# Side-chain replacements in a nanobody against TsaE

The target is TsaE from Flavobacteriales, a protein involved in making the tRNA modification threonylcarbamoyladenosine. Its site combines nonpolar side chains on strands with neighboring loops and a polar helical patch.

Target sequence: MVSHTFEIASQAELADLAPQIVVALKDSLVLFKGEMGAGKTTLIKSLCKALGVKDEVSSPTFSLVNEYQGAKGEQIFHFDWYRLEDESEAWDMGWEDYLDRGDYLFMEWPEKISTLIPPDFALIEIEVTSAESRIIRLSHHHE

Starting nanobody: EVQLVESGGGLVQAGGSLRLSCVASGIILLIATVAWYRQPPGNERDWVATISFNSINYADSVKGRFTVSRDNAKNTLYLQMNSLEPEDTATYYCWDEWGNIWGQGTLVTVSS

Modelled complex:
């Protein structure tokens, strides 16, 4: 269930926080929930950095997923469903194959594929508390 | 298999209350965007309310009278309807917006 609550006063604190989140993750599928501008992508970049990713994160114009490799060879997939128009698009791209391959799947806007999400996942919720401060809550959901 | 099953409809006098349930299987309501809609007899479906994550929004016609809540442990969405009026008579549906999954509906009849 809920395992961790982190409070940060600014984005600068993410560098120290991200390794702690990585160690606390118990599932490869990690869903990110928060309003637009809450810092989901920024946190994902920090998590990737903590895993030793050297590549600059970018959003391909027509791809819904970016692939990265961690320092120990971890396969990391970053999904952003914001631009998804129909849930079938995720099915057609074979997103479930990434579940078999990925050490980490960081997923933004998971509600866009709600019928396809398997029952076991980590959930990271980002609550905006001021212009620069956030509360980050990590929970694990298993059926 | 994804299913949404509504229940709790019935006949009620104007001014009365009812609580509708929408039990979900195959989707996790905590992460979904789910709405209540209603279809008055012989009319189009009208939006009632939407819950997404921590945000709940209501149609003006029901604001202050209807309340949406979610029980994550039971994977169930509720619609508490108070101060019912004959104009609230309709079949009520829950709908997973992005999966485009509809329940079969539950009939609410409000008599004058």

Numbering is sequential along each chain, without an antibody scheme. Initially, the binder's CDR1 loop sets Ile28, Leu30 and Ile31 against target Leu31, Ile117, Phe121 and Leu123. CDR2 lies beside target Lys33, while CDR3 meets target Glu111, Lys112 and Ser114.

All structures and changes in binding here come from computation, not measurement. Each candidate is built from the best design so far, the incumbent, and compared with it.

1. The CDR2 replacements F53Y and N54I together score below the starting design. Binder Phe53 originally rests against target Lys33, Gly34 and Glu125, while Asn54 has no lasting contact. The candidate adds a hydroxyl to the ring and makes its neighbor nonpolar, but it cannot be placed reliably on the target, so the cause remains open.

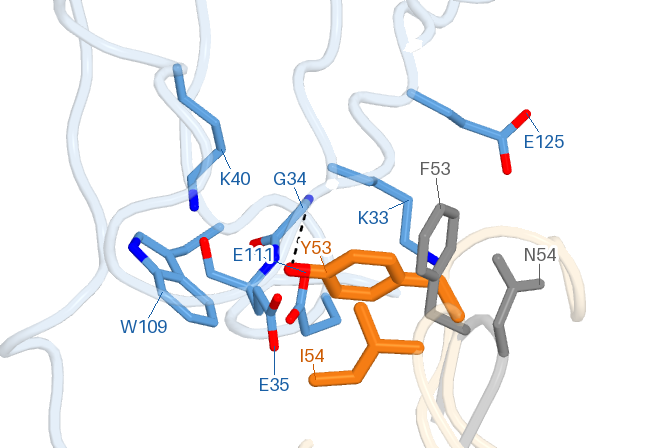
F53Y and N54I near target Lys33, Gly34 and Glu125, with old side chains gray, new ones orange and target residues blue. Throughout, dashed lines are the polar contacts of just the one model drawn; the text counts only contacts that most of the models share.

2. G99Y, in CDR3, is predicted to destabilize the complex. Binder Gly99 only grazes target Glu87, Ser114 and Thr115. No dependable pose emerges for the tyrosine version; a large ring may not fit there, or the loop may need glycine's flexibility.

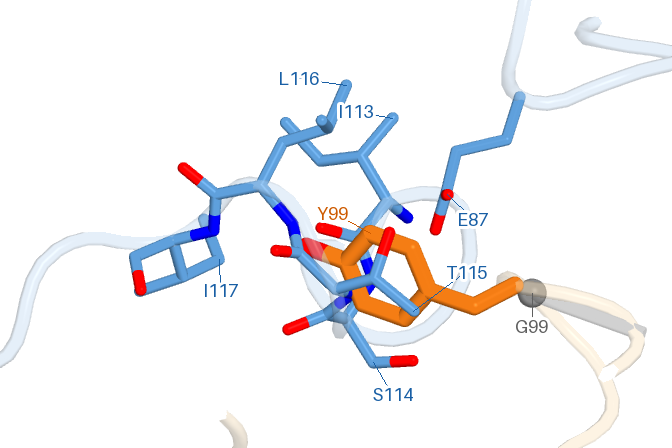
G99Y laid onto the earlier design's pose, near target Glu87, Ser114 and Thr115.

3. I28Y, in CDR1, is predicted to stabilize the complex. The isoleucine leans on target Phe121. Tyrosine keeps that contact, reaches target Pro119 and Glu143, and hydrogen-bonds to the Pro119 backbone, while binder Ile31 gains contact with target Leu123. A ring with a polar tip plausibly suits this border between nonpolar side chains and exposed backbone. This candidate becomes the incumbent.

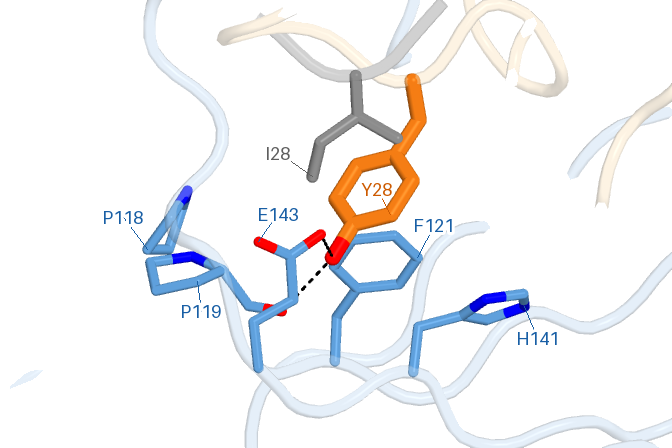
I28Y with target Pro119, Phe121 and Glu143.

4. With Y28S and T33I in CDR1, the candidate scores far below the incumbent. Serine is probably too short to span target Pro119, Phe121 and Glu143 as tyrosine does. Binder Thr33, which brushes target Glu111, loses its hydroxyl. The new arrangement is uncertain, and either replacement could be responsible.

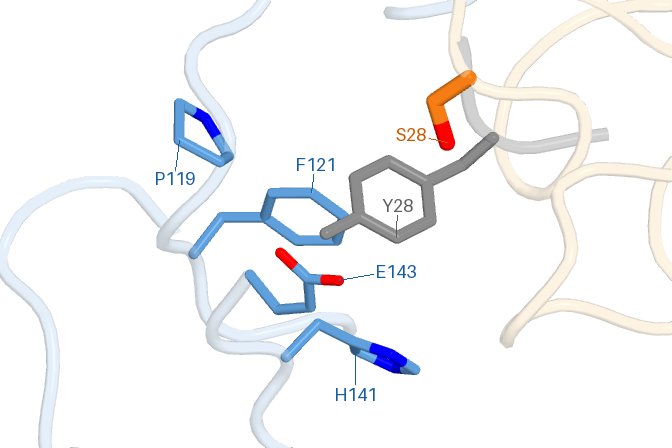
Y28S with target Pro119, Phe121 and Glu143.

5. Combining I27R and I31F in CDR1 is predicted to destabilize the complex greatly. In the incumbent, Ile27 touches target Thr115, and Ile31 sits against target Leu31 and Leu123 with a backbone hydrogen bond to target Lys33. Added charge or a wider ring could upset this fit, but there is no reliable pose to show how.

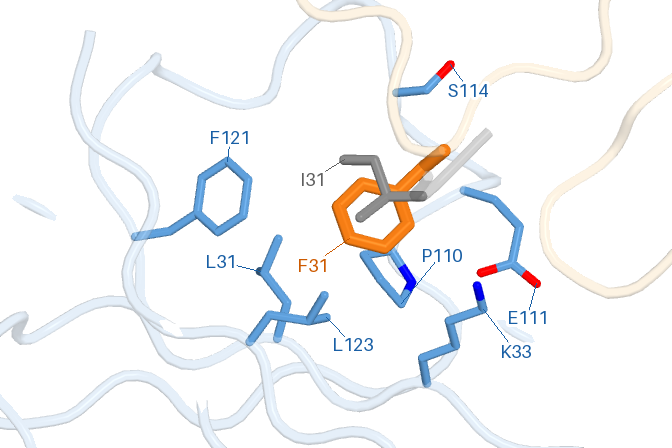
I31F among target Leu31, Lys33, Phe121 and Leu123.

6. L30S, alone in CDR1, scores far below the incumbent. Binder Leu30 lies against target Leu123, a pairing that shields nonpolar surface from water. The candidate's placement is unresolved, but small, polar serine probably gives up that shielding.

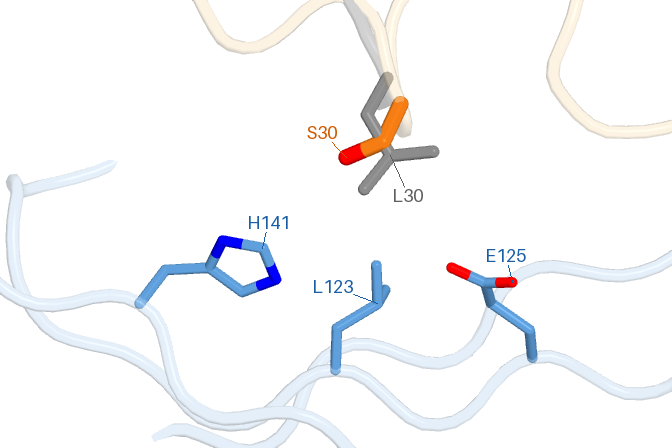
L30S laid onto the earlier design's pose, near target Leu123, Glu125 and His141.

7. The CDR1 pair Y28T and I31L is predicted to destabilize the complex severely. Threonine lacks the ring that covers target Pro119 and Phe121. Leucine matches isoleucine in size but branches farther from the backbone, presenting a different shape to target Leu31 and Leu123. Both changes may matter, though the new contacts cannot be assigned.

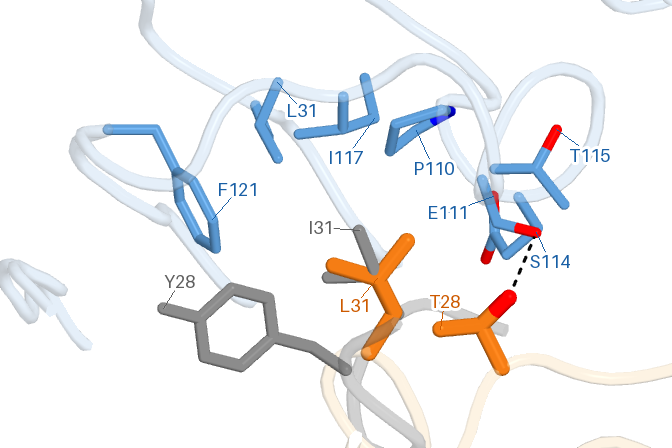
I31L and Y28T with target Leu31, Ile117 and Phe121.

8. A candidate carrying S52G and F53Y in CDR2 scores below the incumbent. Binder position 52 makes no steady contact either way. Tyr53 hydrogen-bonds to the backbones of target Lys33 and Ile126 and trades contact with target Glu125 for Glu35. Meanwhile, binder Ile31 loses target Leu123, its backbone bond to Lys33 passes to binder Leu30, and binder Arg70 approaches that positively charged lysine. These shifts may cost more than the new hydrogen bonds return.

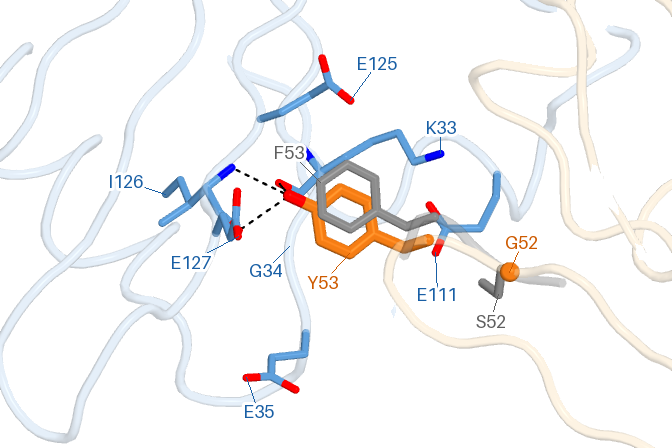
F53Y and S52G with target Lys33, Glu35 and Ile126.

9. Y28S in CDR1 and G99S in CDR3 together score far below the incumbent. The first removes the ring and its hydrogen bond to target Pro119; the second adds a side chain near target Ser114 and Thr115. Losing tyrosine is a plausible cause, as in candidate 4, but the pose is uncertain and neither candidate isolates it.

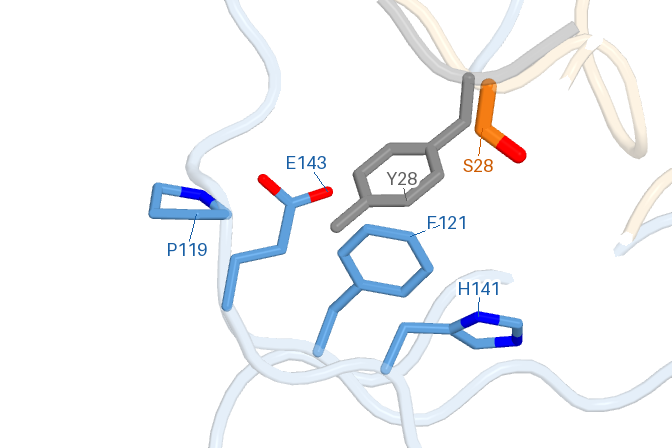
Y28S laid onto the earlier design's pose, near target Pro119, Phe121 and Glu143.

10. L30I in CDR1 and W98Y in CDR3 together score above the incumbent. Binder Ile30 still meets target Leu123, and Tyr98 lies against target Glu111 and Lys112 as tryptophan does. One position stays aliphatic and the other aromatic. The unchanged partners do not explain the gain or reveal which replacement supplies it. Both are carried forward.

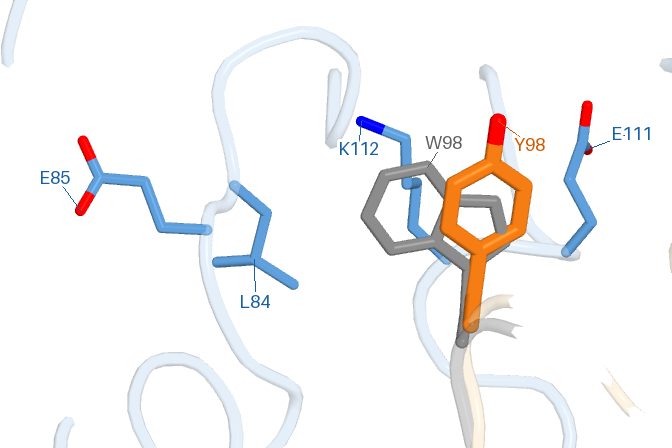
W98Y with target Glu111 and Lys112.

11. Introducing G26R in CDR1 and N57E in CDR2 is predicted to stabilize the complex. Binder Gly26 skims target Thr115, its successor arginine skims target Ser114, and position 57 has no steady partner before or after. Elsewhere, binder Tyr28 gains target Ile117 but loses its hydrogen bond to Pro119, and binder Ile31 gains target Glu111. The benefit of the new charges may therefore be indirect. Both replacements join the incumbent.

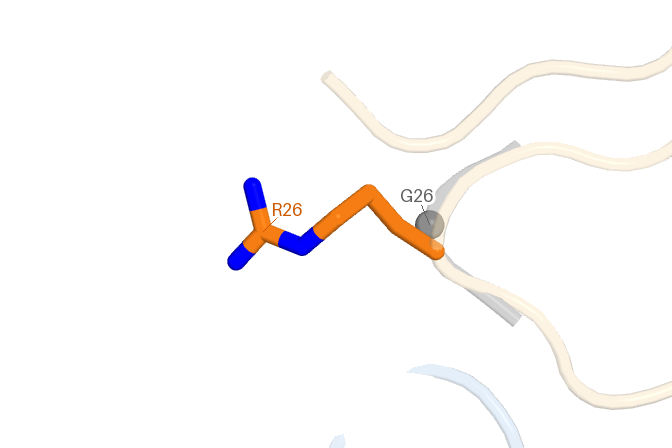
G26R, with no target residue close enough to be drawn.

12. G99I, in CDR3, scores far below the incumbent. Isoleucine presses against target Glu87 and Thr115, which glycine hardly reaches, and binder Ile31 gains target Ile117. However, binder Asp96 loses its hydrogen bond to target Ser114. Taken with G99Y, this suggests that bulk here disturbs the loop's fit, even when it adds contact.

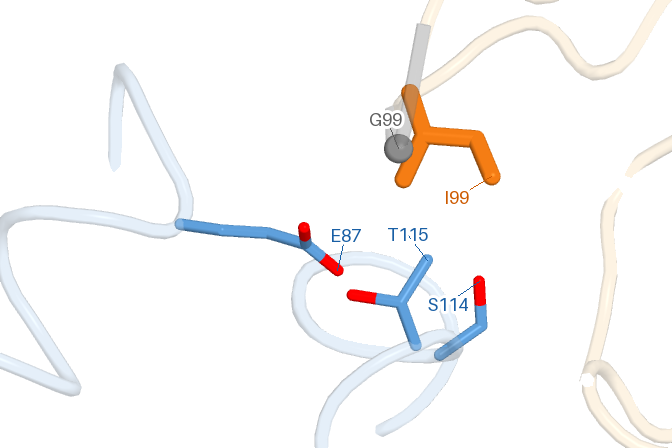
G99I with target Glu87, Ser114 and Thr115.

13. R26K in CDR1 with G99R in CDR3 is predicted to destabilize the complex greatly. Lysine preserves the positive charge at a position only just touching target Ser114, so the loss of glycine is the likelier cause. Arginine might in principle pair with nearby target Glu87, but no trustworthy pose supports that idea.

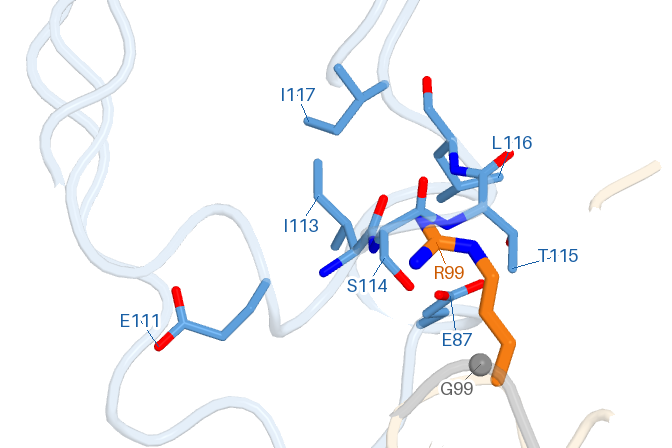
G99R laid onto the earlier design's pose, near target Glu87, Ser114 and Thr115.

14. The CDR1 replacements Y28H and I31Y score far below the incumbent. Binder Tyr28 now hydrogen-bonds to target Glu143; histidine retains that bond and contact with target Phe121 but loses Ile117 and Pro119. Binder Tyr31 reaches target Ile117 and bonds to the Ser114 backbone, while giving up isoleucine's contacts with target Lys33, Glu111 and Leu123. The new bond apparently cannot offset the combined losses.

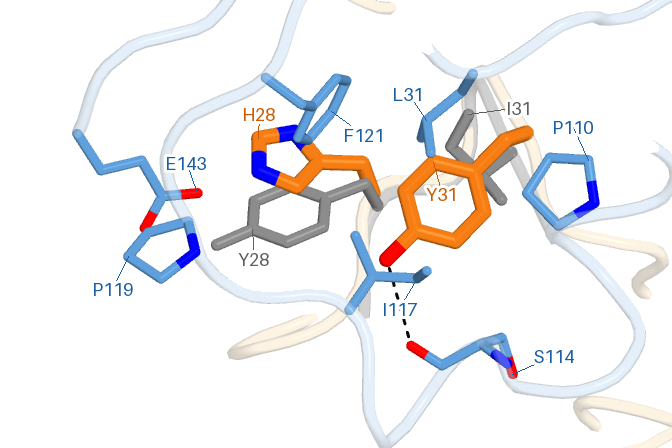
I31Y and Y28H with target Leu31, Ser114, Phe121 and Glu143.

15. On its own, D96L in CDR3 is predicted to destabilize the complex sharply. Aspartate hydrogen-bonds to target Ser114, whereas leucine's side chain cannot, and it scarcely meets Ser114 or Thr115. Contacts also shift in the other loops, with binder Ile31 losing its backbone bond to target Lys33. As in candidate 12, the link to Ser114 may help seat the whole binder.

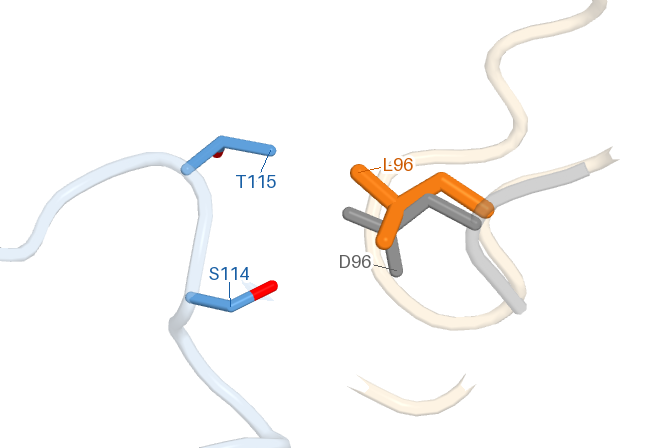
D96L with target Ser114 and Thr115.

16. With R26Q and I31L in CDR1, the candidate scores far below the incumbent. Glutamine removes a charge and a faint contact with target Ser114. The new leucine keeps target Leu31 and Phe121 and adds Ile117, but loses Lys33, Pro110, Glu111 and Leu123. Binder Tyr28 and Ile30 gain hydrogen bonds, evidently without compensating. Branching at position 31 probably matters, although R26Q may contribute.

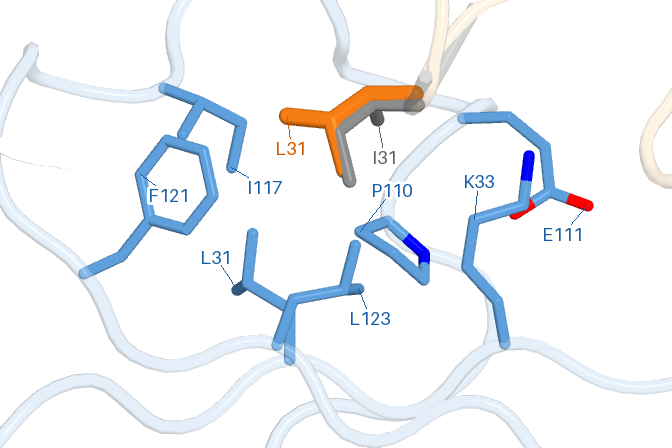
I31L among target Leu31, Lys33, Pro110, Phe121 and Leu123.

17. Pairing Y28I with I31L in CDR1 is predicted to destabilize the complex substantially. The first reverses the favorable replacement of candidate 3, removing the hydroxyl available to target Glu143. The second reshapes the side chain lodged among target Leu31, Phe121 and Leu123. Both plausibly hurt, though the candidate has no well-defined placement.

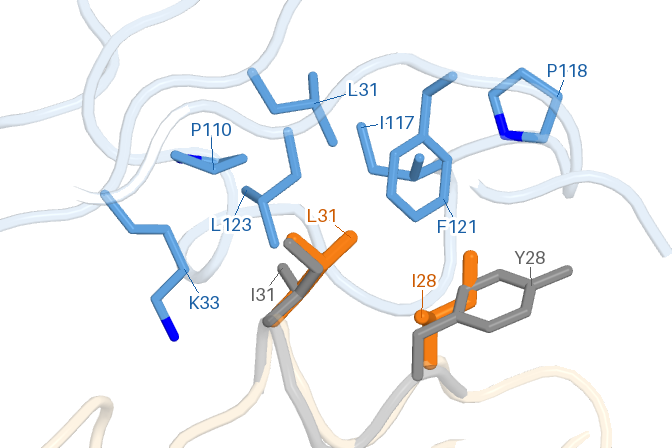
I31L and Y28I with target Leu31, Ile117, Phe121 and Leu123.

18. D96N and I101P, both in CDR3, score far below the incumbent. Binder Asp96 bonds to target Ser114, and Ile101 rests on target Thr115. Asparagine can still hydrogen-bond but lacks the charge, while proline restricts the backbone. With the pose unsettled, their effects cannot be separated.

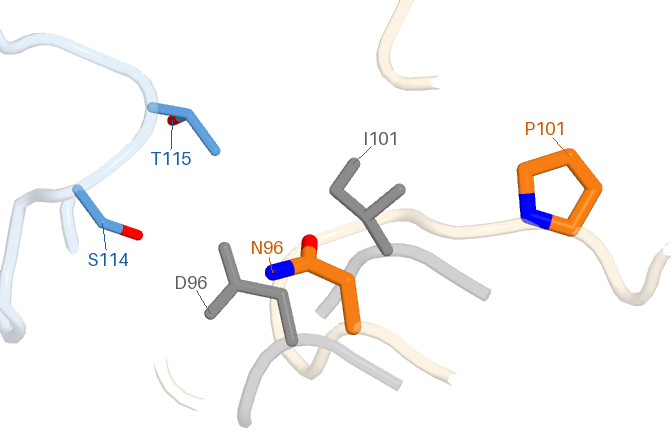
D96N and I101P with target Ser114 and Thr115.

The best design is candidate 11, which carries G26R, I28Y, L30I, N57E and W98Y. It scores far above the starting nanobody, and its interface is predicted with confidence.

Final nanobody: EVQLVESGGGLVQAGGSLRLSCVASRIYLIIATVAWYRQPPGNERDWVATISFNSIEYADSVKGRFTVSRDNAKNTLYLQMNSLEPEDTATYYCWDEYGNIWGQGTLVTVSS

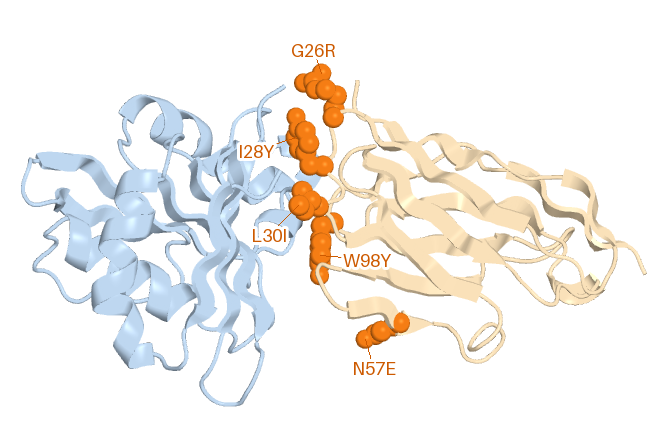
The whole final complex, with the target pale blue, the binder pale orange and side chains that differ from the start as orange spheres.

Against this target, the predictions favor a CDR1 that closely fits the nonpolar patch. Binder position 28 does best with tyrosine, which covers target Ile117, Pro119 and Phe121 and bonds to Glu143; it is the only gain traced to a single replacement. Position 30 favors an aliphatic side chain against target Leu123. Position 31 favors isoleucine among target Leu31, Pro110, Phe121 and Leu123, although its alternatives appear only alongside other replacements.

Around that patch, the predictions favor binder Phe53 against target Lys33, Gly34 and Glu125, binder Asp96 bonded to target Ser114, and an aromatic residue at position 98 against target Glu111 and Lys112. Binder Val2, Ile27 and Ile101 supply nonpolar contact with target Thr115, and Arg26 and Glu57 help as a pair for unclear reasons. The predictions argue against shrinking Tyr28, putting serine at position 30, reshaping Ile31, making position 96 nonpolar or giving Gly99 a side chain. They also suggest judging every new contact against the ones it displaces.